The target is a GIY-YIG domain-containing protein, or possibly one domain of it, from fungi of the family Clavicipitaceae. Its binding site is a hydrophobic patch formed by strands and neighbouring loops, with helices and polar residues at the rim.

Target sequence: MFNNIPLNQIYTNINELSIICLIKKNLTKQIGIYSIVNNNDGKMYIGSSMNLAKRILEHINNKQSNIYLQNAISKYKLENFTLYNLEFLYTDNNLSKTELNIQLIEMEQKYLDLFDNKYNINPTAGKSRIGAKHTEATRELMSKVRQENP

Starting binder: DGLYLLIKVKSNAAILQVHLVLMRRLRRAGVEVEIEPVLTTDPDGNLYVRFEVVNPEKLSRRERRKLRRVFRRSERELERIVRRVERAIERRRR

Backbone model:
Amino acid sequence: MFNNIPLNQIYTNINELSIICLIKKNLTKQIGIYSIVNNNDGKMYIGSSMNLAKRILEHINNKQSNIYLQNAISKYKLENFTLYNLEFLYTDNNLSKTELNIQLIEMEQKYLDLFDNKYNINPTAGKSRIGAKHTEATRELMSKVRQENP
Amino acid sequence: DGLYLLIKVKSNAAILQVHLVLMRRLRRAGVEVEIEPVLTTDPDGNLYVRFEVVNPEKLSRRERRKLRRVFRRSERELERIVRRVERAIERRRR
Repeated sequence: MFNNIPLNQIYTNINELSIICLIKKNLTKQIGIYSIVNNNDGKMYIGSSMNLAKRILEHINNKQSNIYLQNAISKYKLENFTLYNLEFLYTDNNLSKTELNIQLIEMEQKYLDLFDNKYNINPTAGKSRIGAKHTEATRELMSKVRQENP
Repeated sequence: DGLYLLIKVKSNAAILQVHLVLMRRLRRAGVEVEIEPVLTTDPDGNLYVRFEVVNPEKLSRRERRKLRRVFRRSERELERIVRRVERAIERRRR
């Protein structure tokens, strides 16, 4: 049923409504790791989500996003960013939500370690909670500590 | 136009890493250009990425020569990068 979904995982012009519709169509209820890449300098944001479409649209709409990523989108414009879906986590019918999240964090850490030019504030996966109240607490802590670029 | 680099890949992470390395090398060579991945498959289902220049007509003859040199000189290292990234992905599978 998921023929060629991995091959259909790079989206350019993510400001365009037709591309946003494709993101919704293809990535709703998909679990995995993504990267939003600035075409001008290769700097990227790496994230994970239990619902990729929802999380990616939060970044596009600047809701619960990353301040460095959003500053870059404001400067370079959203059309100059490319979405890469790096890996999907297929569901095992015996795994709980908690077990899936643990696997997702481990998978995200792999990609955080693989790429170095990033908007990500914390180099450790698991502090950037997707669609949860914990995200606000984590963001407040990080804002208090630093706003340094790498 | 002949301004492309073709690489066999198995993952979007490898495509992304190759993209980033090429952008860095082009900037170091003084070539300001945007490149984009174009995916293709062969009849056996093997996946390839071709990196093409966006708006190649805006490049001077000198810039075109530099870009071709970067692509040619990068090919072997990029193939190694693909293998490294894809091995890392396989190790983390389960």

This 94-residue minibinder lays its first helix across the target's Ile10, Val37, Met44, Tyr84 and Phe115, with its second strand alongside. Each mutant alters the binder and is compared with the running best, initially the starting design. All structures and binding outcomes are computational predictions, untested by experiment.

## Mutant 1

Changing glutamate 34 to lysine is predicted to be strongly favorable for binding the target. This loop residue only grazes the target, at Asn39 and Asn80 before and at Glu79 and Asn80 after, while binder Glu36 gains contact with target Thr12. Removing a negative charge near Glu79 may help, though such light contacts hardly explain so large a gain. This mutant becomes the running best.

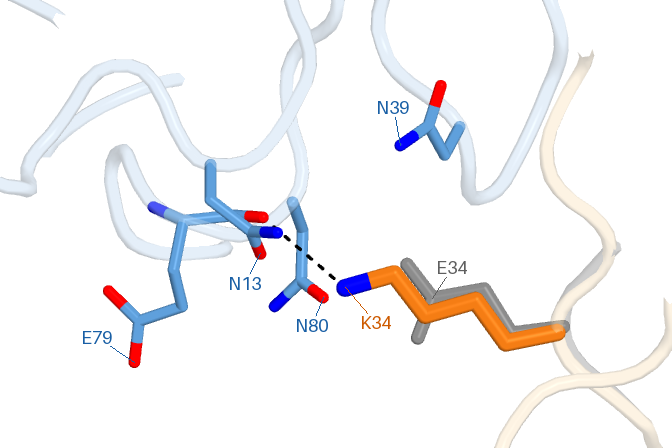
Glutamate 34 to lysine near target Asn39, Glu79 and Asn80, with the old side chain gray, the new one orange and target residues blue. In every panel, a dashed line is a polar contact in that particular model; the text goes by what most predictions agree on, which may be fewer bonds.

## Mutant 2

Consider isoleucine 15 to tryptophan with arginine 28 to serine. Predicted affinity falls sharply, and no reliable complex emerges. In the first helix, binder Ile15 fits against target Ile10 and Tyr84, whereas Arg28 has no lasting contact. Crowding by tryptophan is plausible, but the two changes are not separated.

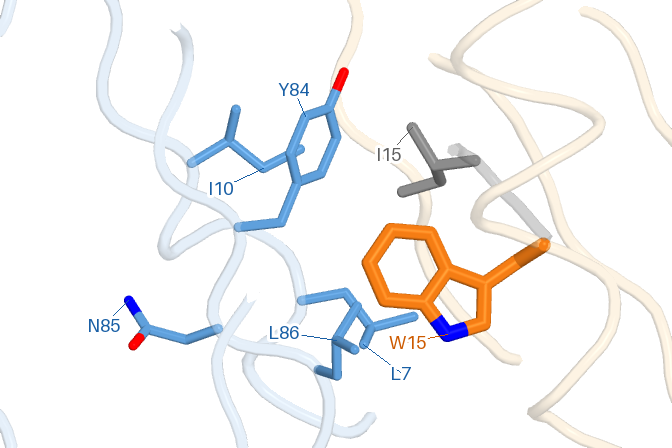
Isoleucine 15 to tryptophan, with target Ile10 and Tyr84.

## Mutant 3

If leucine 16 becomes serine, the running best is expected to remain much the better binder. Leu16 lies on the target's Val37, Met44, Tyr84 and Phe115, and with serine the binder cannot be placed confidently. A hydroxyl is probably costly to bury here, and serine also supports helices poorly.

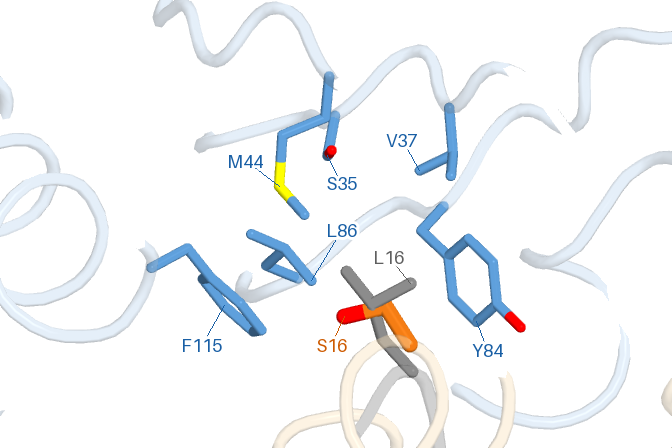
Leucine 16 to serine, overlaid on the earlier pose, with target Val37, Met44, Tyr84 and Phe115.

## Mutant 4

Alanine 13 to proline is computed to be unfavorable. At the start of the first helix, alanine touches target Tyr111 and Phe115; proline keeps Tyr111 but exchanges Phe115 for Leu86. Binder Asn12 loses Leu86 and gains a hydrogen bond to the backbone of target Gln9. The ring seems to disturb a close fit.

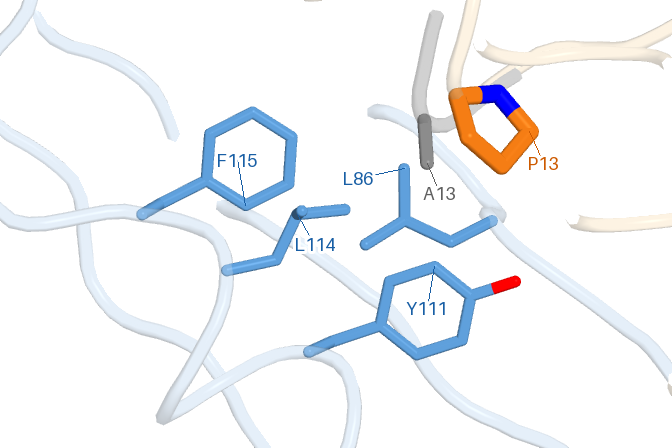
Alanine 13 to proline, with target Leu86, Tyr111 and Phe115.

## Mutant 5

Take tyrosine 48 to tryptophan, in the third strand. Modelled affinity is essentially unchanged. Tyrosine has no stable contact, while tryptophan reaches target Phe2, as does binder Asp42. The binder shifts, and its Leu39 trades target Leu7 for Ile5. The new contacts bring no clear benefit, so the running best stays.

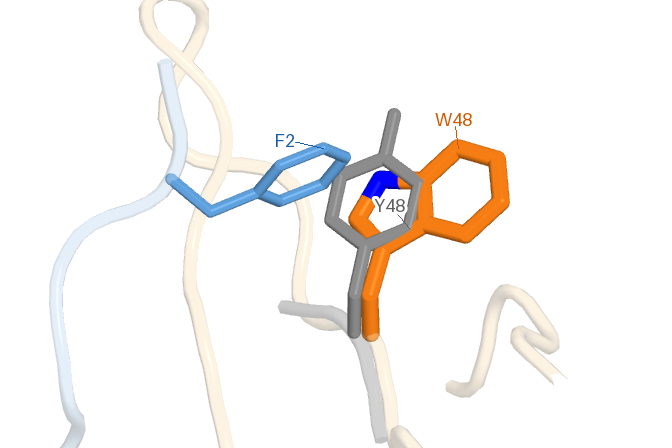
Tyrosine 48 to tryptophan, with target Phe2.

## Mutant 6

With lysine 34 to tyrosine and isoleucine 81 to methionine, the running best is predicted to stay ahead. Tyrosine rests against target Asn39 and Asn80, hydrogen bonding to the latter, but binder Glu36 loses target Thr12. Position 81, in the second helix, makes no consistent contact either way. Closer contact at 34 does not guarantee improvement, although either change could cause the loss.

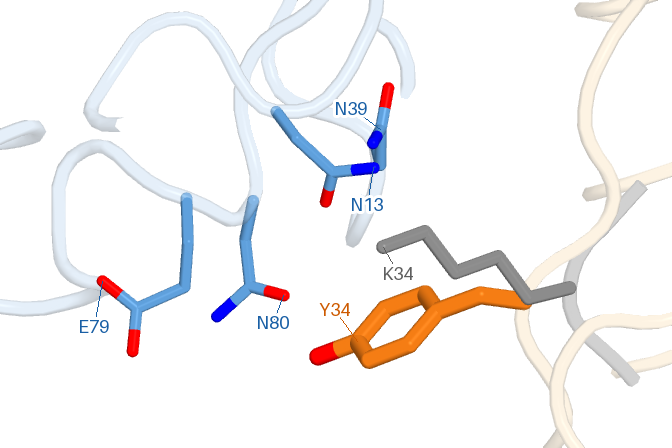
Lysine 34 to tyrosine, with target Asn39, Glu79 and Asn80.

## Mutant 7

Leucine 16 to valine with leucine 20 to arginine is strongly unfavorable in the prediction, leaving no dependable binding arrangement. Both leucines cover target Met44 and Phe115, and Leu20 also meets Gly42. Branched valine suits helices poorly, and arginine brings charge to a hydrophobic surface; either could be responsible.

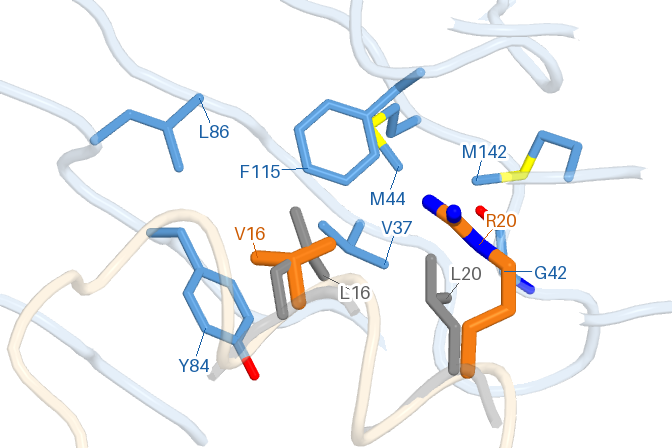
Leucine 16 to valine and leucine 20 to arginine, overlaid on the earlier pose, with target Gly42, Met44 and Phe115.

## Mutant 8

Consider glutamate 77 to asparagine. Expected affinity neither rises nor falls appreciably. Neither side chain holds onto the target from this second-helix position. Binder Arg92 gains a hydrogen bond to the backbone of target Lys110, while binder Asn12 and Leu39 lose target Leu86 and Leu7, respectively. The change is not kept.

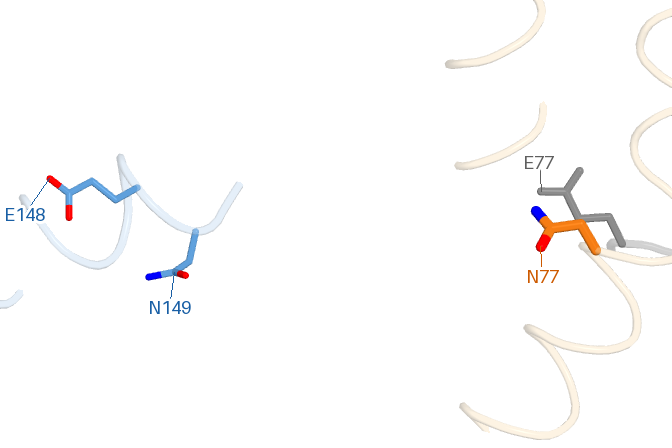
Glutamate 77 to asparagine, with target Glu148 and Asn149.

## Mutant 9

If alanine 13 to proline is combined with arginine 25 to alanine and arginine 84 to glutamate, the running best keeps its predicted lead. Proline again exchanges target Phe115 for Leu86. The binder shifts, and its Asn12 hydrogen bonds to target Gln9. Helical positions 25 and 84 stay out of regular contact. Since proline alone is unfavorable, it may well account for this result.

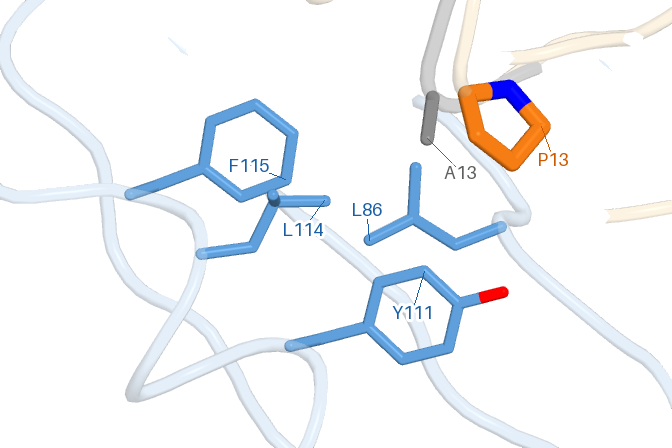
Alanine 13 to proline, with target Leu86, Tyr111 and Phe115.

## Mutant 10

Leucine 16 to alanine with arginine 84 to glutamate is predicted to be favorable. Alanine retains target Tyr84 and Phe115 but releases Val37 and Met44, and the binder resettles. Its His19 now meets target Val37 and Asn39, its Leu20 moves from Phe115 to Asn117, and its Met23 leaves Asn39. Binder position 84 still makes no persistent contact.

Alanine is small, nonpolar and helix-friendly, so it may allow a better seating without serine's drawbacks, though its contribution is not isolated. Both changes enter the running best.

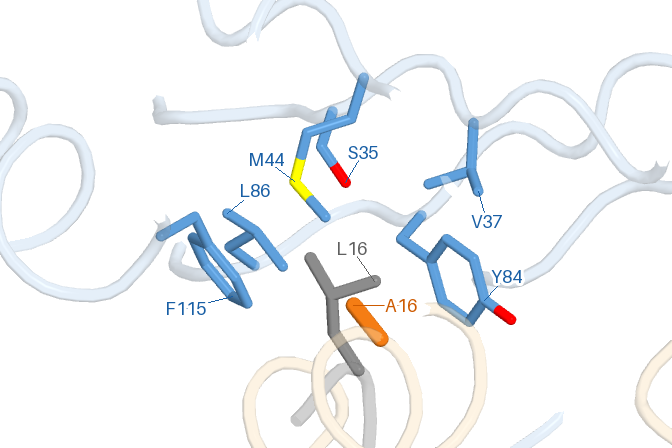
Leucine 16 to alanine, with target Val37, Met44, Tyr84 and Phe115.

## Mutant 11

Take arginine 27 to leucine, isoleucine 35 to proline and proline 37 to isoleucine. Computed affinity drops steeply. Binder Ile35 forms a backbone hydrogen bond with target Asn39, which disappears with proline, a residue lacking an amide hydrogen. Further along this strand, position 37 loses target Thr82 and only brushes Tyr84, while position 27 loosens from target Asp41. The binder shifts, and a new salt bridge from its Arg92 to target Asp113 does not compensate.

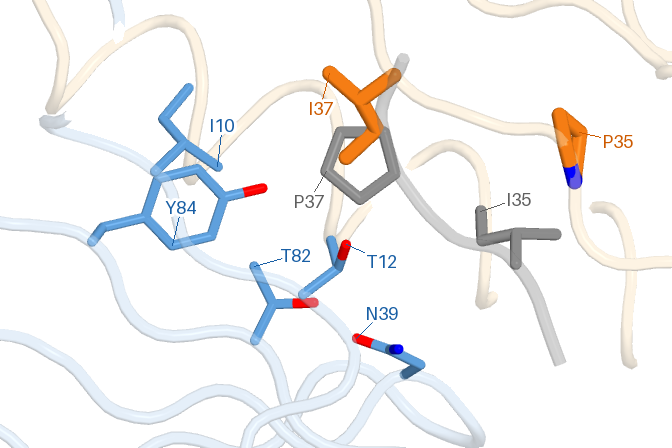
Proline 37 to isoleucine and isoleucine 35 to proline, with target Asn39, Thr82 and Tyr84.

## Mutant 12

With serine 11 to valine and isoleucine 35 to serine, the running best is expected to win by a wide margin. No trustworthy complex is obtained. Binder Ser11, in a loop, has no regular target contact. Serine at 35 could still bond through its backbone to target Asn39, so isoleucine may help by holding the strand in shape, unless valine is the problem.

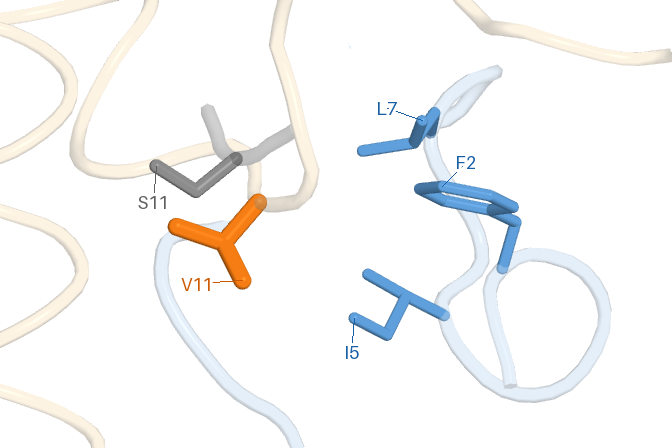
Serine 11 to valine, with target Phe2, Ile5 and Leu7.

## Mutant 13

Alanine 13 to tryptophan is modelled as highly unfavorable. Alanine sits against target Tyr111, and with tryptophan the binder's position becomes uncertain. Together with the proline result, this suggests little room beyond a methyl group.

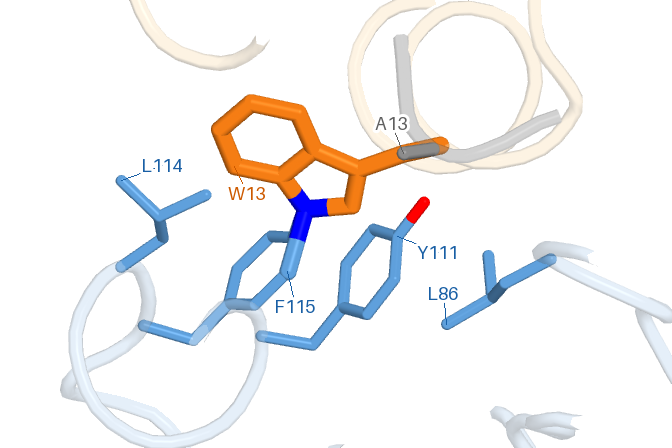
Alanine 13 to tryptophan, with target Leu86, Tyr111 and Phe115.

## Mutant 14

Consider threonine 40 to valine, in the second strand. Predicted affinity is greatly lowered. Neither residue engages the target, and the only contact lost is between binder Lys34 and target Asn39. The contacts do not explain a loss this large; the hydroxyl may matter within the binder itself.

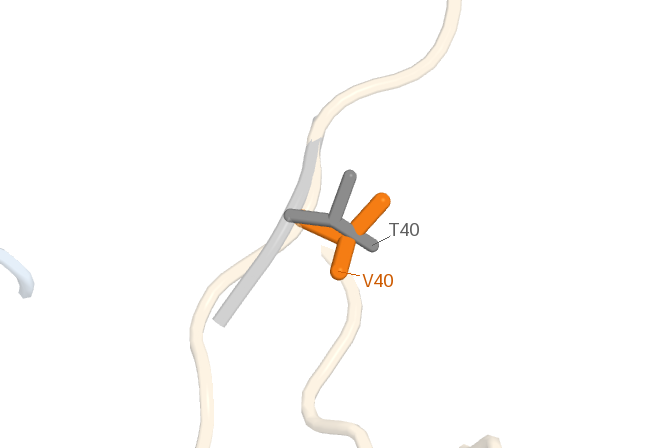
Threonine 40 to valine, with no target residue near enough to be drawn.

## Mutant 15

If glutamine 17 to leucine, lysine 34 to phenylalanine and arginine 92 to alanine go ahead, the running best is predicted to be outperformed. Leucine keeps target Phe115 and adds Met142. Phenylalanine keeps target Asn39, Asn40 and Asn80 and adds Tyr76. Position 92 leaves target Lys110 for His134. Binder Val85 also gains target Leu141, although binder Arg93 now lies near the like-charged Lys110.

Broader hydrophobic contact is a reasonable explanation, but no single change can be credited. All three join the running best.

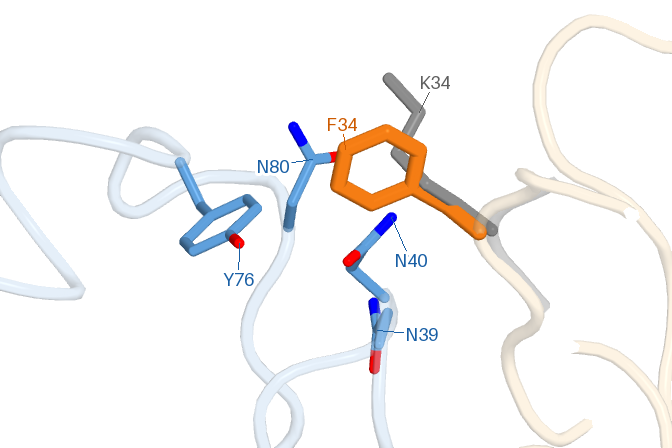
Lysine 34 to phenylalanine, with target Asn39, Asn40, Tyr76 and Asn80.

## Mutant 16

Glutamate 36 to serine with arginine 93 to tyrosine is computed to be very unfavorable. Serine only skims target Thr12, Asn39 and Thr82, where glutamate rests against Thr12. Tyrosine relieves the like-charge pairing with target Lys110 and hydrogen bonds to it and to Glu87, but sacrifices the salt bridge to Glu87. Binder Arg24 also loses target Pro150. The losses apparently outweigh the new bonds.

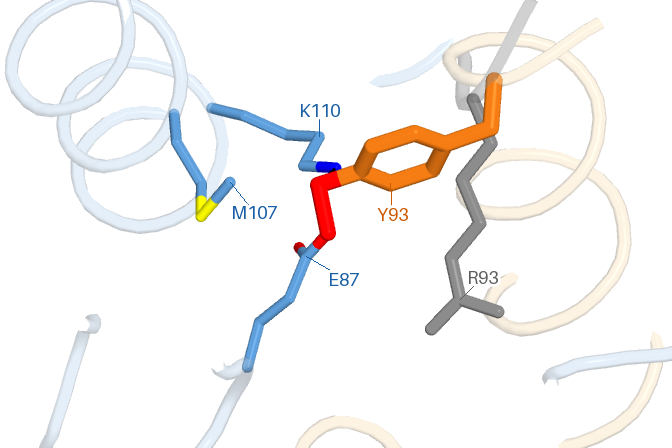
Arginine 93 to tyrosine, with target Glu87 and Lys110.

## Mutant 17

Take histidine 19 to aspartate, valine 21 to isoleucine and isoleucine 81 to leucine. Expected affinity falls drastically, with no convincing placement. Binder His19 touches target Val37 and Asn39 and hydrogen bonds to Tyr84; binder Val21 and Ile81 meet target Asn149 and Val145, respectively. Replacing histidine's ring with a short, charged group is the harshest change and the likeliest cause, though it is not tested alone.

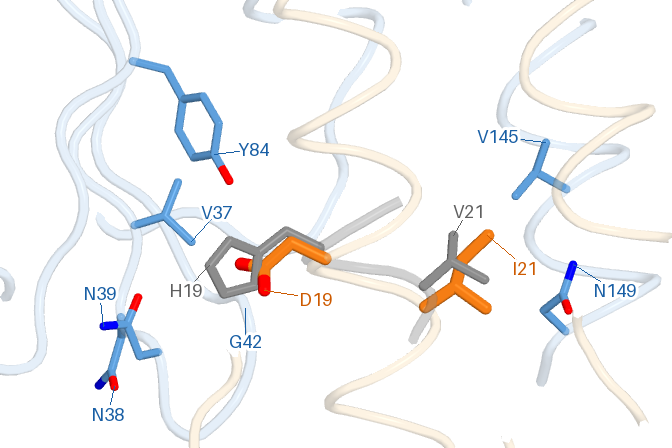
Histidine 19 to aspartate and valine 21 to isoleucine, overlaid on the earlier pose, with target Val37, Tyr84 and Asn149.

## Mutant 18

With arginine 24 to lysine, isoleucine 35 to serine and proline 43 to asparagine, the running best remains far superior in the prediction. The mutant's docking is unresolved. Binder Arg24 forms a salt bridge with target Asp116 and touches Pro150, a fit lysine may not reproduce. Binder Pro43 lies in a loop without sustained contact. Serine 35, at the link to target Asn39, also appears in mutant 12, making it a suspect, though an unproven one.

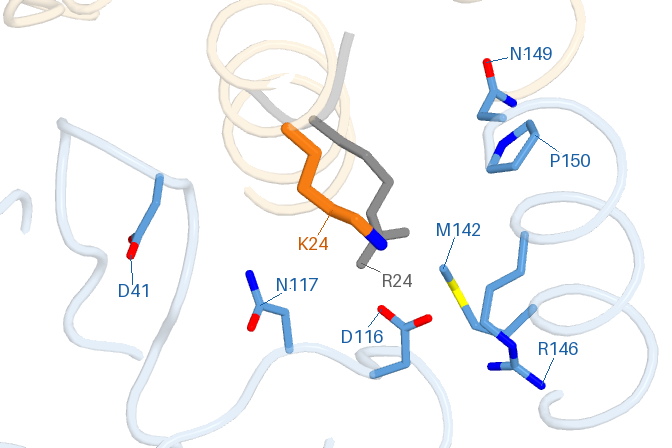
Arginine 24 to lysine, overlaid on the earlier pose, with target Asp116 and Pro150.

## The overall best design

Mutant 15 is the overall best, with a confidently modelled interface and far better predicted binding than the start. It carries Ala16, Leu17, Phe34, Glu84 and Ala92.

Final binder: DGLYLLIKVKSNAAIALVHLVLMRRLRRAGVEVFIEPVLTTDPDGNLYVRFEVVNPEKLSRRERRKLRRVFRRSERELERIVREVERAIERARR

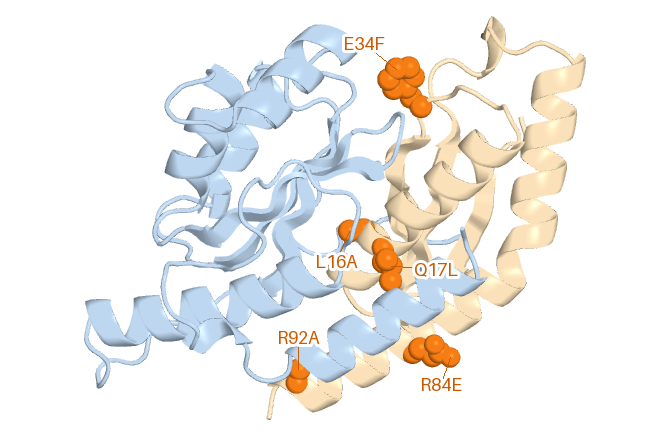
The final complex, with the target pale blue, the binder pale orange and side chains that differ from the start as orange spheres.

The predictions favor a first helix that presents closely fitting, mostly nonpolar side chains to the target's Ile10, Met44, Tyr84, Tyr111 and Phe115. On the binder, that means alanine at 13 and 16 and aliphatic residues at 15, 17 and 20, with His19 hydrogen bonding to target Tyr84.

Beside the helix, the favored design keeps Ile35 bonded through its backbone to target Asn39, Glu36 and Pro37 against target Thr12, and an aromatic ring at 34 reaching target Tyr76. At the rim, binder Arg24 and Arg93 pair with target Asp116 and Glu87. Much of this support comes from combined changes, so individual requirements remain tentative.

The clearest things to avoid in the binder are proline or tryptophan at 13, serine at 16 and valine at 40. With less certainty, the predictions also disfavor bulk at 15, aspartate at 19, arginine at 20, and proline or serine at 35.